The target was the ferredoxin subunit of a naphthalene 1,2-dioxygenase system, from Pirellulaceae.
Target sequence: MPNWIDVAAEADCQLGQALEVVAAKRMVAVYHTEEGYFATDGMCAHQGGPVGQGELCGNIVTCPWHGWQYDVTSGKHLLSSIHLDCYPVKVEDGRIWVDIPSDDEG
The starting binder was an antibody Fv, with each chain numbered sequentially from its first residue: VH: EVQLVQSGAEVKKPGESLRISCKGSGYTFTDYYIEWVRQMPGKGLEWMGDIFPGDSDTNYSPSFQGHVTISADKSISTAYLQWSSLKASDTAMYYCARHNGVGRYGFAYWGQGTLVTVSS VL: DIVMTQTPLSLPVTPGEPASISCKSSQSLSFSRSGISFLTWYLQKPGQSPQLLIYWGSLRASGVPDRFSGSGSGTDFTLKISRVEAEDVGVYYCQNLFQLPLTFGQGTKLEIK

Co-folded model of the target and the binder:
């Protein structure tokens, strides 16, 4: 079942920006690209770096700690088979909503 | 379901080598750090170090750097903690653990522990 | 290394009464942007592996009763049990998850008096 959570104002994530939010007991990164809004896990697979604080260029976010790059539309790391989970996003009435499975953190 | 299963208890003499294991199941082993924690008899928890099996990134607490070796064999989803020469002070319970999610979500999954006894 | 200091180290309580445990870190456990503190609480019941209670200072792990709550930020953190039950006996640890090494506090032994 969907679990839509209001995570931010639309104004907080301008075109070309990544945004770090906490929702459903998880850190989530939200991205505003020319293709729309996307969301992934907010921590890099490598040492937990904060990908939502990273630089977004097109659909590619760069984690600020070790420079790992992910395609935000798929969550895929560009140079390996590692990926971040992705979450559906919608924008309604000036708010950004993310569909995050409730409860289980494992 | 996520499970971490450790190798059995060990009784050793000082100077002997030892490798204990932690086998992960129910998740993609290469996507999560395996953490190692020592608990000496009657004492608290001590973080020893960890490994990310996906690329073998390995970190040690300064207190354990050079004393133990942490490794993993991703083909069998197993992490290892290893001593080349045990000391009596290595007598302790050793746990492996994994975070609740990708990143630093707290150690939600713990192995059952491996008791290592080193006596002269 | 971030030093984690717990008080008290021993905590005898009467069943049904509240309990409170303090954990102080030698430096802030927050990136400041999100306001999240990377502070974790565990309970180790006698003879068992530790179990995760609270992460990021205040979020309860799955299956943890709501009588457990975490609060605090920066360097000062508190774990509270609103009504202690017999099954809550054990040693409580806080842990820094902000930066390596991922240091634990000394532990607080909670006992029924």
Everything I'll say about structure and binding came from structure-based prediction, and none of it was measured.

Trial 1 put three mutations into the starting Fv: VH Asn100→Lys, VL Arg33→Asn and VL Tyr55→Arg. In silico, the trio was expected to lower affinity for the target, so the parent stayed as it was. VH Asn100 sits in CDR-H3, VL Arg33 in CDR-L1, and VL Tyr55 in the framework beside CDR-L2. The first mutation added a positive charge, the second removed one, and the third swapped an aromatic ring for a charge. Neither the parent nor the variant had a reliably modelled pose, so contacts couldn't tell us which change did the harm.

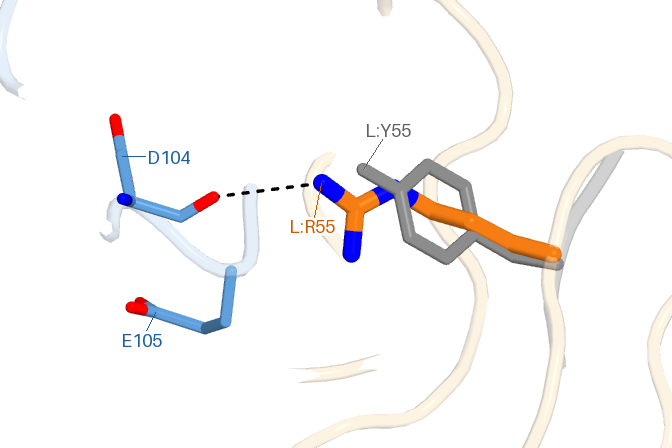
VL Tyr55→Arg, with target residues Asp104 and Glu105; the old side chain is gray, the new one orange and the target's residues blue. In every panel, a dashed line is a polar contact in that particular model; the discussion ignores those that don't recur across predictions.

Trial 2 went back to the same parent with VH Arg104→Lys, VH Tyr105→Glu and VL Arg33→Ser. Together these appeared to impair predicted binding to the target, and none was kept. The two VH residues are neighbors in CDR-H3. Lysine kept the positive charge at 104, glutamate replaced an aromatic ring with a negative charge at 105, and serine removed the charge at VL 33. Again there was no dependable pose on either side, so the cause stayed open.

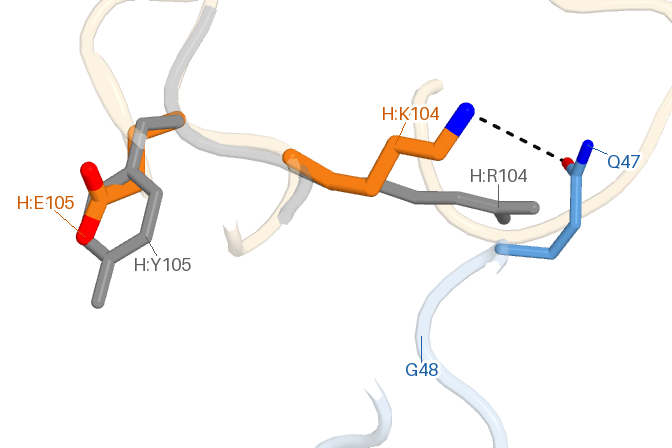
VH Arg104→Lys and VH Tyr105→Glu, with target residues Gln47 and Gly48.

Trial 3 was a single mutation in CDR-H3, VH Gly101→Arg. With it made, the binder was predicted to bind the target better, and it became the new parent. Glycine has no side chain to offer. In the new model, which now had a usable pose, Arg101 formed salt bridges with the target's Asp41 and Asp85 and a hydrogen bond to its Tyr87. It also lay against the target's Arg26, a like charge. The likely reason for the gain is that two acidic partners outweighed that one repulsive neighbor.

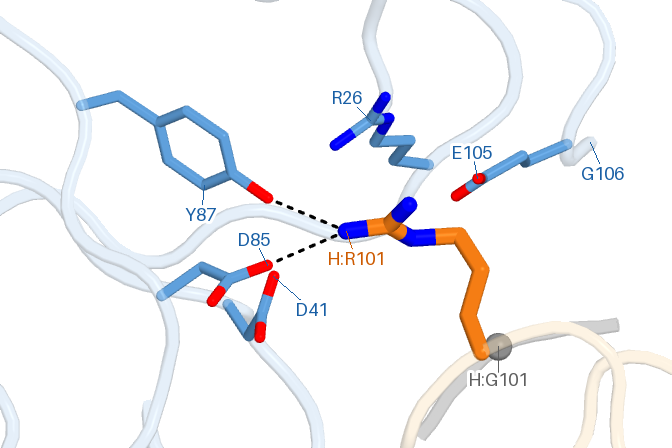
VH Gly101→Arg, with target residues Arg26, Asp41, Asp85, Tyr87, Glu105 and Gly106.

Trial 4 paired VH Tyr33→Glu, in CDR-H1, with VH Gly54→Tyr, in CDR-H2. In silico, the pair was not expected to alter affinity for the target appreciably, and the parent was retained. Tyr33 had packed against the target's Gln47; Glu33 still did, and added hydrogen bonds to that residue's side chain and backbone. Gly54 had only grazed Ile82, whereas Tyr54 lay against Ser80 and Ile82. Nearby, VH Asp57 traded a hydrogen bond to Gln47 for one to His46. Those look like gains, yet the prediction didn't move, and the contacts don't say why.

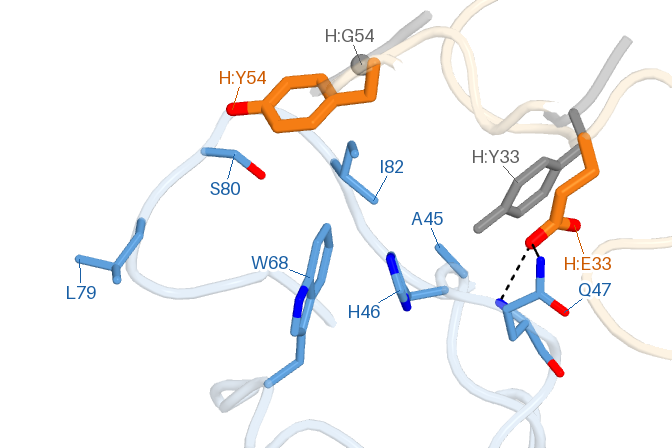
VH Tyr33→Glu and VH Gly54→Tyr, with target residues Ala45, His46, Gln47, Trp68, Leu79, Ser80 and Ile82.

Trial 5 combined VH Arg104→His, VL Ser34→Arg and VL Trp56→Val. The set appeared to impair predicted binding severely, and the parent stood. In the parent, the Arg104 side chain hydrogen-bonded to the backbone of the target's Gln47 and packed on its Trp65. In CDR-L2, VL Trp56 covered Arg26, Met27 and Met43, while VL Ser34, in CDR-L1, merely brushed Val22. The variant lost its reliable pose altogether. Giving up a broad aromatic surface at VL 56 may have contributed, but the three mutations can't be separated.

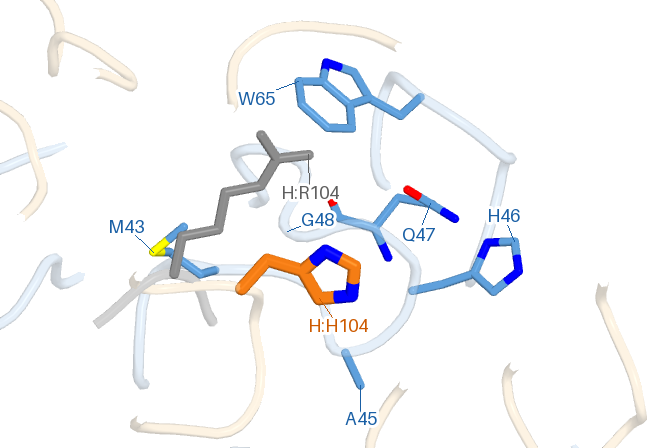
VH Arg104→His, with target residues Met43, Ala45, His46, Gln47, Gly48 and Trp65.

Trial 6 brought back VH Gly54→Tyr, this time with VL Ser34→Val. With both made, the binder was predicted to bind the target better, and both were carried forward. Tyr54 again packed on Ser80 and Ile82. Val34 settled against the target's Glu20, Val22 and Met27, where serine had made only slight contact. Some packing was lost elsewhere: VH Asp57 on His46, and VH Arg104 on Trp65. More buried nonpolar surface is a reasonable explanation, though the credit has to be shared between the two.

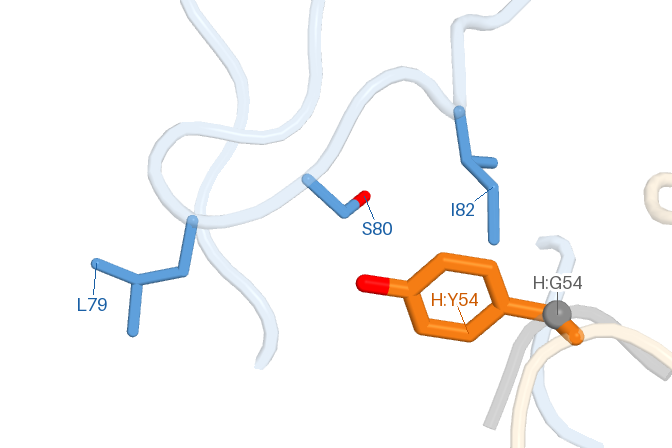
VH Gly54→Tyr, with target residues Leu79, Ser80 and Ile82.

Trial 7 tested VH Asn100→Tyr alone, in CDR-H3. In silico, it was expected to lower affinity for the target by a wide margin, so Asn100 stayed. That's striking, because asparagine had done little more than touch the target's Gly106. The tyrosine variant had no trustworthy pose, so the contacts show what was lost but not why.

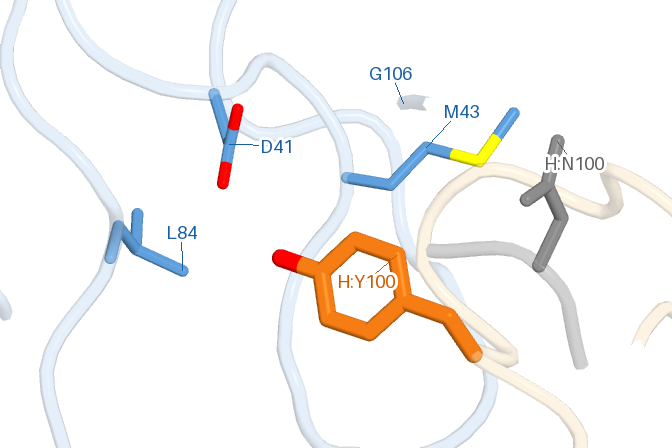
VH Asn100→Tyr, laid onto the earlier design's pose, with target residues Asp41, Met43, Leu84 and Gly106.

Trial 8 joined VH Tyr33→His with two CDR-L2 mutations, VL Arg60→Gly and VL Ser62→Ile. The three appeared to have essentially no effect on predicted binding to the target, and the parent was kept. His33 gave up the packing on Gln47 but hydrogen-bonded to the backbone of His46. At VL 60, the binder's own backbone bonded to the target's Lys25 before and after. VL Ser62 had packed on Asp104, and Ile62 moved to Asp103. One polar contact replacing another at VH 33 may be part of why little changed.

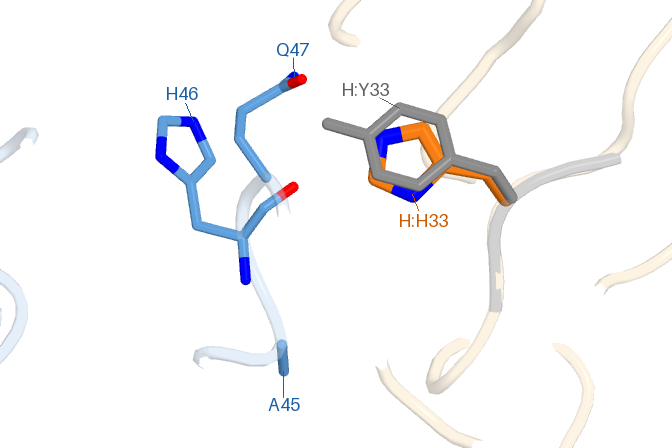
VH Tyr33→His, with target residues Ala45, His46 and Gln47.

Trial 9 stayed at that CDR-H1 position with VH Tyr33→Val, on its own. With this mutation, the binder was predicted to bind the target worse, and Tyr33 remained. Valine only skimmed His46 and Gln47, where tyrosine had packed on Gln47, and VH Asp57 also lost its hydrogen bond to Gln47. Valine is smaller and has no polar group in its side chain, which probably suits this polar patch poorly.

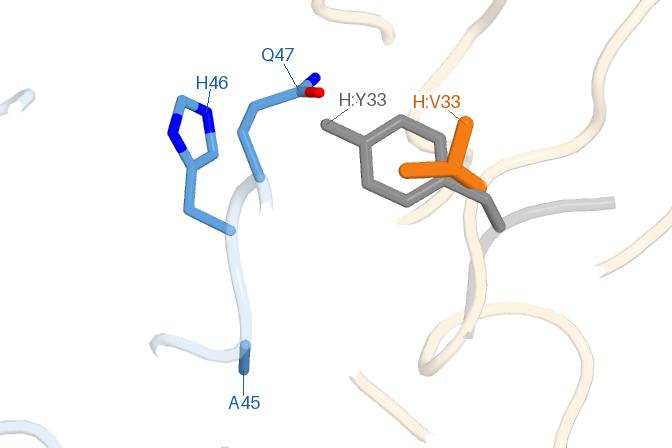
VH Tyr33→Val, with target residues Ala45, His46 and Gln47.

Trial 10 exchanged one aromatic for another in CDR-L1, VL Phe38→Trp. In silico, it was not expected to alter affinity for the target noticeably, and the parent was unchanged. Both side chains packed on the target's Met43. The model did lose contacts nearby: VL Phe31 came off Pro50 and Trp65, and VL Ser32 dropped a hydrogen bond to Glu20. Since both residues are large aromatics, the similar result at Met43 makes sense.

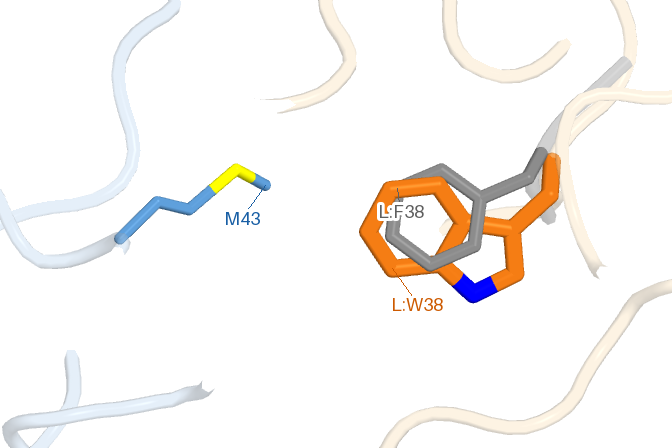
VL Phe38→Trp, with target residue Met43.

Trial 11 replaced a nonpolar residue with a polar one in CDR-L3, VL Leu100→Gln. This appeared to improve predicted binding to the target, and Gln100 joined the parent. Neither leucine nor glutamine held a lasting contact with the target. The one change recorded was elsewhere, where VH Arg104 regained its packing on Trp65. That effect would be indirect, and the contacts don't really explain the gain.

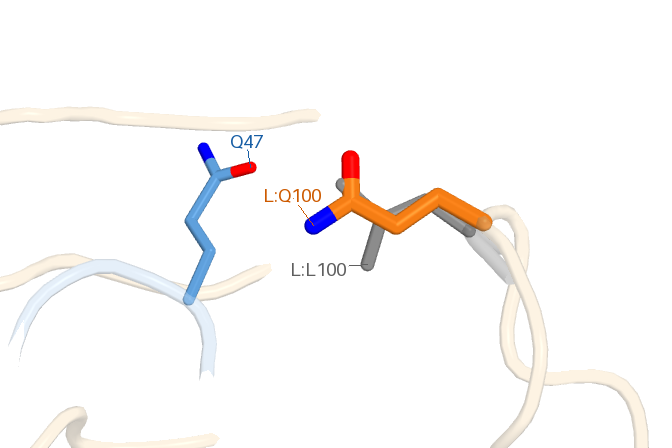
VL Leu100→Gln, with target residue Gln47.

Trial 12 changed two CDR-H3 neighbors, VH Arg104→His and VH Tyr105→Arg. With both made, the binder was predicted to bind the target far worse, and neither was adopted. Arg104 had packed on Met43 and Trp65 and hydrogen-bonded to the backbone of Gln47. Tyr105 had packed on Arg26 and Met43, with a hydrogen bond to the backbone of Met27. The variant had no reliable pose. Losing the aromatic ring at 105 may have hurt, but the pair can't be split.

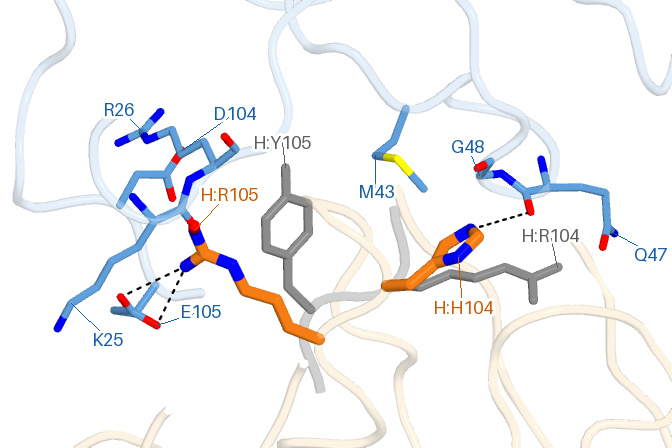
VH Arg104→His and VH Tyr105→Arg, with target residues Lys25, Arg26, Met43, Gln47, Gly48, Asp104 and Glu105.

Trial 13 made three VL mutations: Phe31→Tyr in CDR-L1, and Leu59→Phe and Ala61→Phe in CDR-L2. In silico, the trio was expected to raise affinity for the target, and all three were carried forward. Phe31 had packed on Trp65. Tyr31 instead packed on Glu20 and Met27 and hydrogen-bonded to Glu20 and Gln53. Phe59 kept the contact with Lys25 and added Val22, while Phe61 just reached Glu105. VL Arg33 gained a salt bridge with Glu20, though VH Arg104 lost its hydrogen bond to the Gln47 backbone. Tyrosine's hydroxyl, which phenylalanine lacks, plausibly helped beside polar Glu20 and Gln53, but its share is unknown.

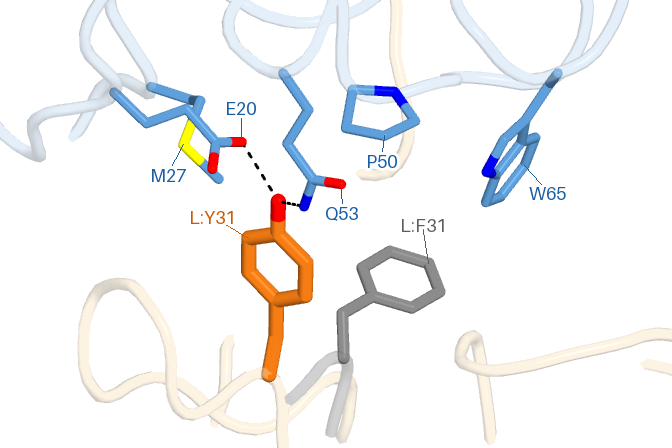
VL Phe31→Tyr, with target residues Glu20, Met27, Pro50, Gln53 and Trp65.

Trial 14 returned to CDR-L2 with VL Arg60→Tyr. It appeared to have little or no effect on predicted binding to the target, and Arg60 stayed. The binder's backbone at this position hydrogen-bonded to the target's Lys25 with either residue. Because that bond doesn't depend on the side chain, the exchange probably cost little.

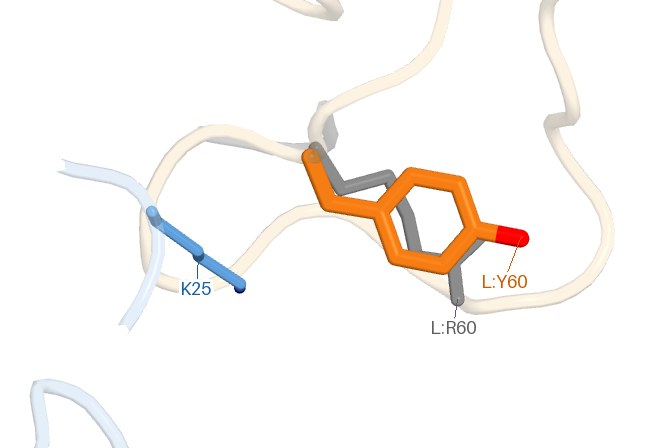
VL Arg60→Tyr, with target residue Lys25.

Trial 15 revisited CDR-H3 with VH Asn100→Phe. With it made, the binder was predicted to bind the target about equally well, so the parent was kept. Asn100 had barely met Glu105, and Phe100 held no lasting contact. There was little to lose here, but that doesn't explain the poor prediction for tyrosine, which was tried in an earlier parent.

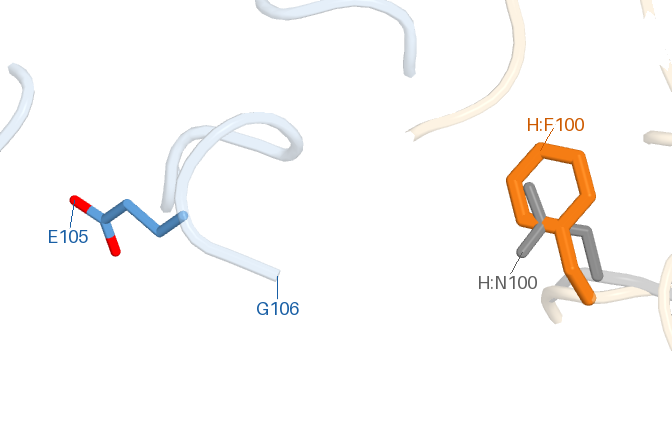
VH Asn100→Phe, with target residues Glu105 and Gly106.

Trial 16 used VH Asn100→Phe again, together with VH Arg104→Lys and VL Arg33→Ser. In silico, the combination was expected to lower affinity for the target drastically, and the parent survived. Lys104 packed on Met43, Gly48 and Trp65 but lost arginine's hydrogen bond to the Gly48 backbone. Ser33 lost the salt bridge with Glu20. Elsewhere, VH Arg101 lost Asp41 and Tyr87 as partners. Phe100 alone had been neutral in this same parent, so suspicion falls on the other two mutations, or on the combination. A lost charge pair at Glu20 is one likely contributor.

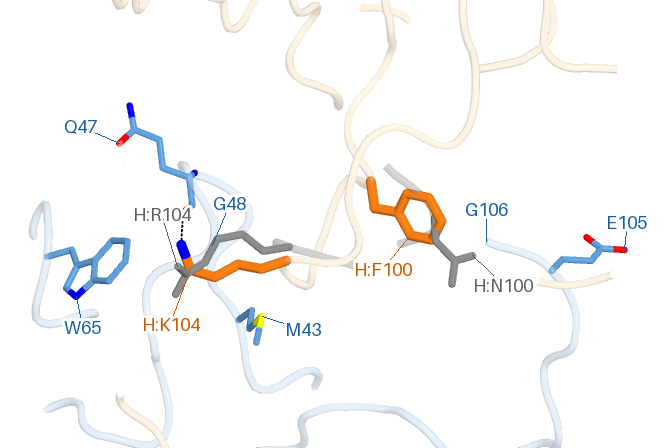
VH Arg104→Lys and VH Asn100→Phe, with target residues Met43, Gln47, Gly48, Trp65, Glu105 and Gly106.

The overall best, then, was the parent that came out of trial 13, predicted to bind far better than the starting Fv. It carried VH Gly54→Tyr and Gly101→Arg, and VL Phe31→Tyr, Ser34→Val, Leu59→Phe, Ala61→Phe and Leu100→Gln.
Best design: VH: EVQLVQSGAEVKKPGESLRISCKGSGYTFTDYYIEWVRQMPGKGLEWMGDIFPYDSDTNYSPSFQGHVTISADKSISTAYLQWSSLKASDTAMYYCARHNRVGRYGFAYWGQGTLVTVSS VL: DIVMTQTPLSLPVTPGEPASISCKSSQSLSYSRVGISFLTWYLQKPGQSPQLLIYWGSFRFSGVPDRFSGSGSGTDFTLKISRVEAEDVGVYYCQNLFQQPLTFGQGTKLEIK

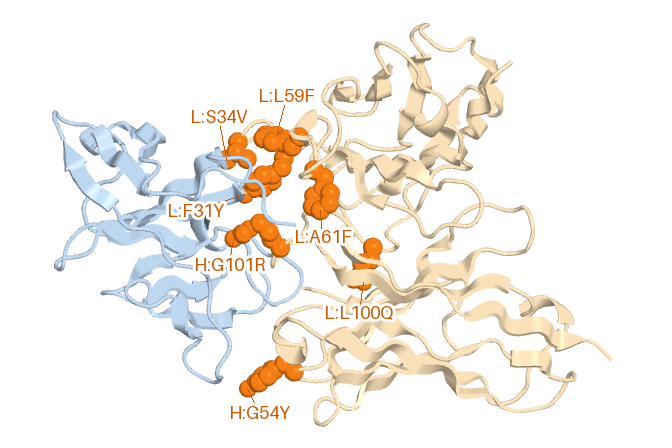
The whole final complex, with the target pale blue, the binder pale orange, and the side chains that differ from the start shown as orange spheres.

So what does this target want from a binder? The predictions favor a long, positively charged side chain at VH 101, facing Asp41 and Asp85; that is the clearest lesson, because the mutation was tested alone. At VH 33, they favor a side chain that can make polar contact around His46 and Gln47. Tyrosine served well, glutamate and histidine were tolerated in combinations, and valine alone was worse.

Other lessons are softer. Tyrosine at VH 54 and valine at VL 34 improved the prediction together, by packing on Ser80 and Ile82 and on Val22 and Met27. Tyrosine at VL 31 and phenylalanine at VL 59 arrived in another favorable group. Arginine at VH 104, tyrosine at VH 105 and arginine at VL 33 look worth keeping: every combination that replaced any of them was predicted to be worse. So was the one that removed tryptophan at VL 56, but none of these four was tested alone.

VL 60 appears free to vary, since its backbone makes the contact. VH 100 calls for caution: phenylalanine was neutral, tyrosine was strongly unfavorable, and the contacts don't explain the difference. Above all, the predictions advise against giving up the arginine contacts with the acidic residues, or the aromatic cover over Arg26 and Met43.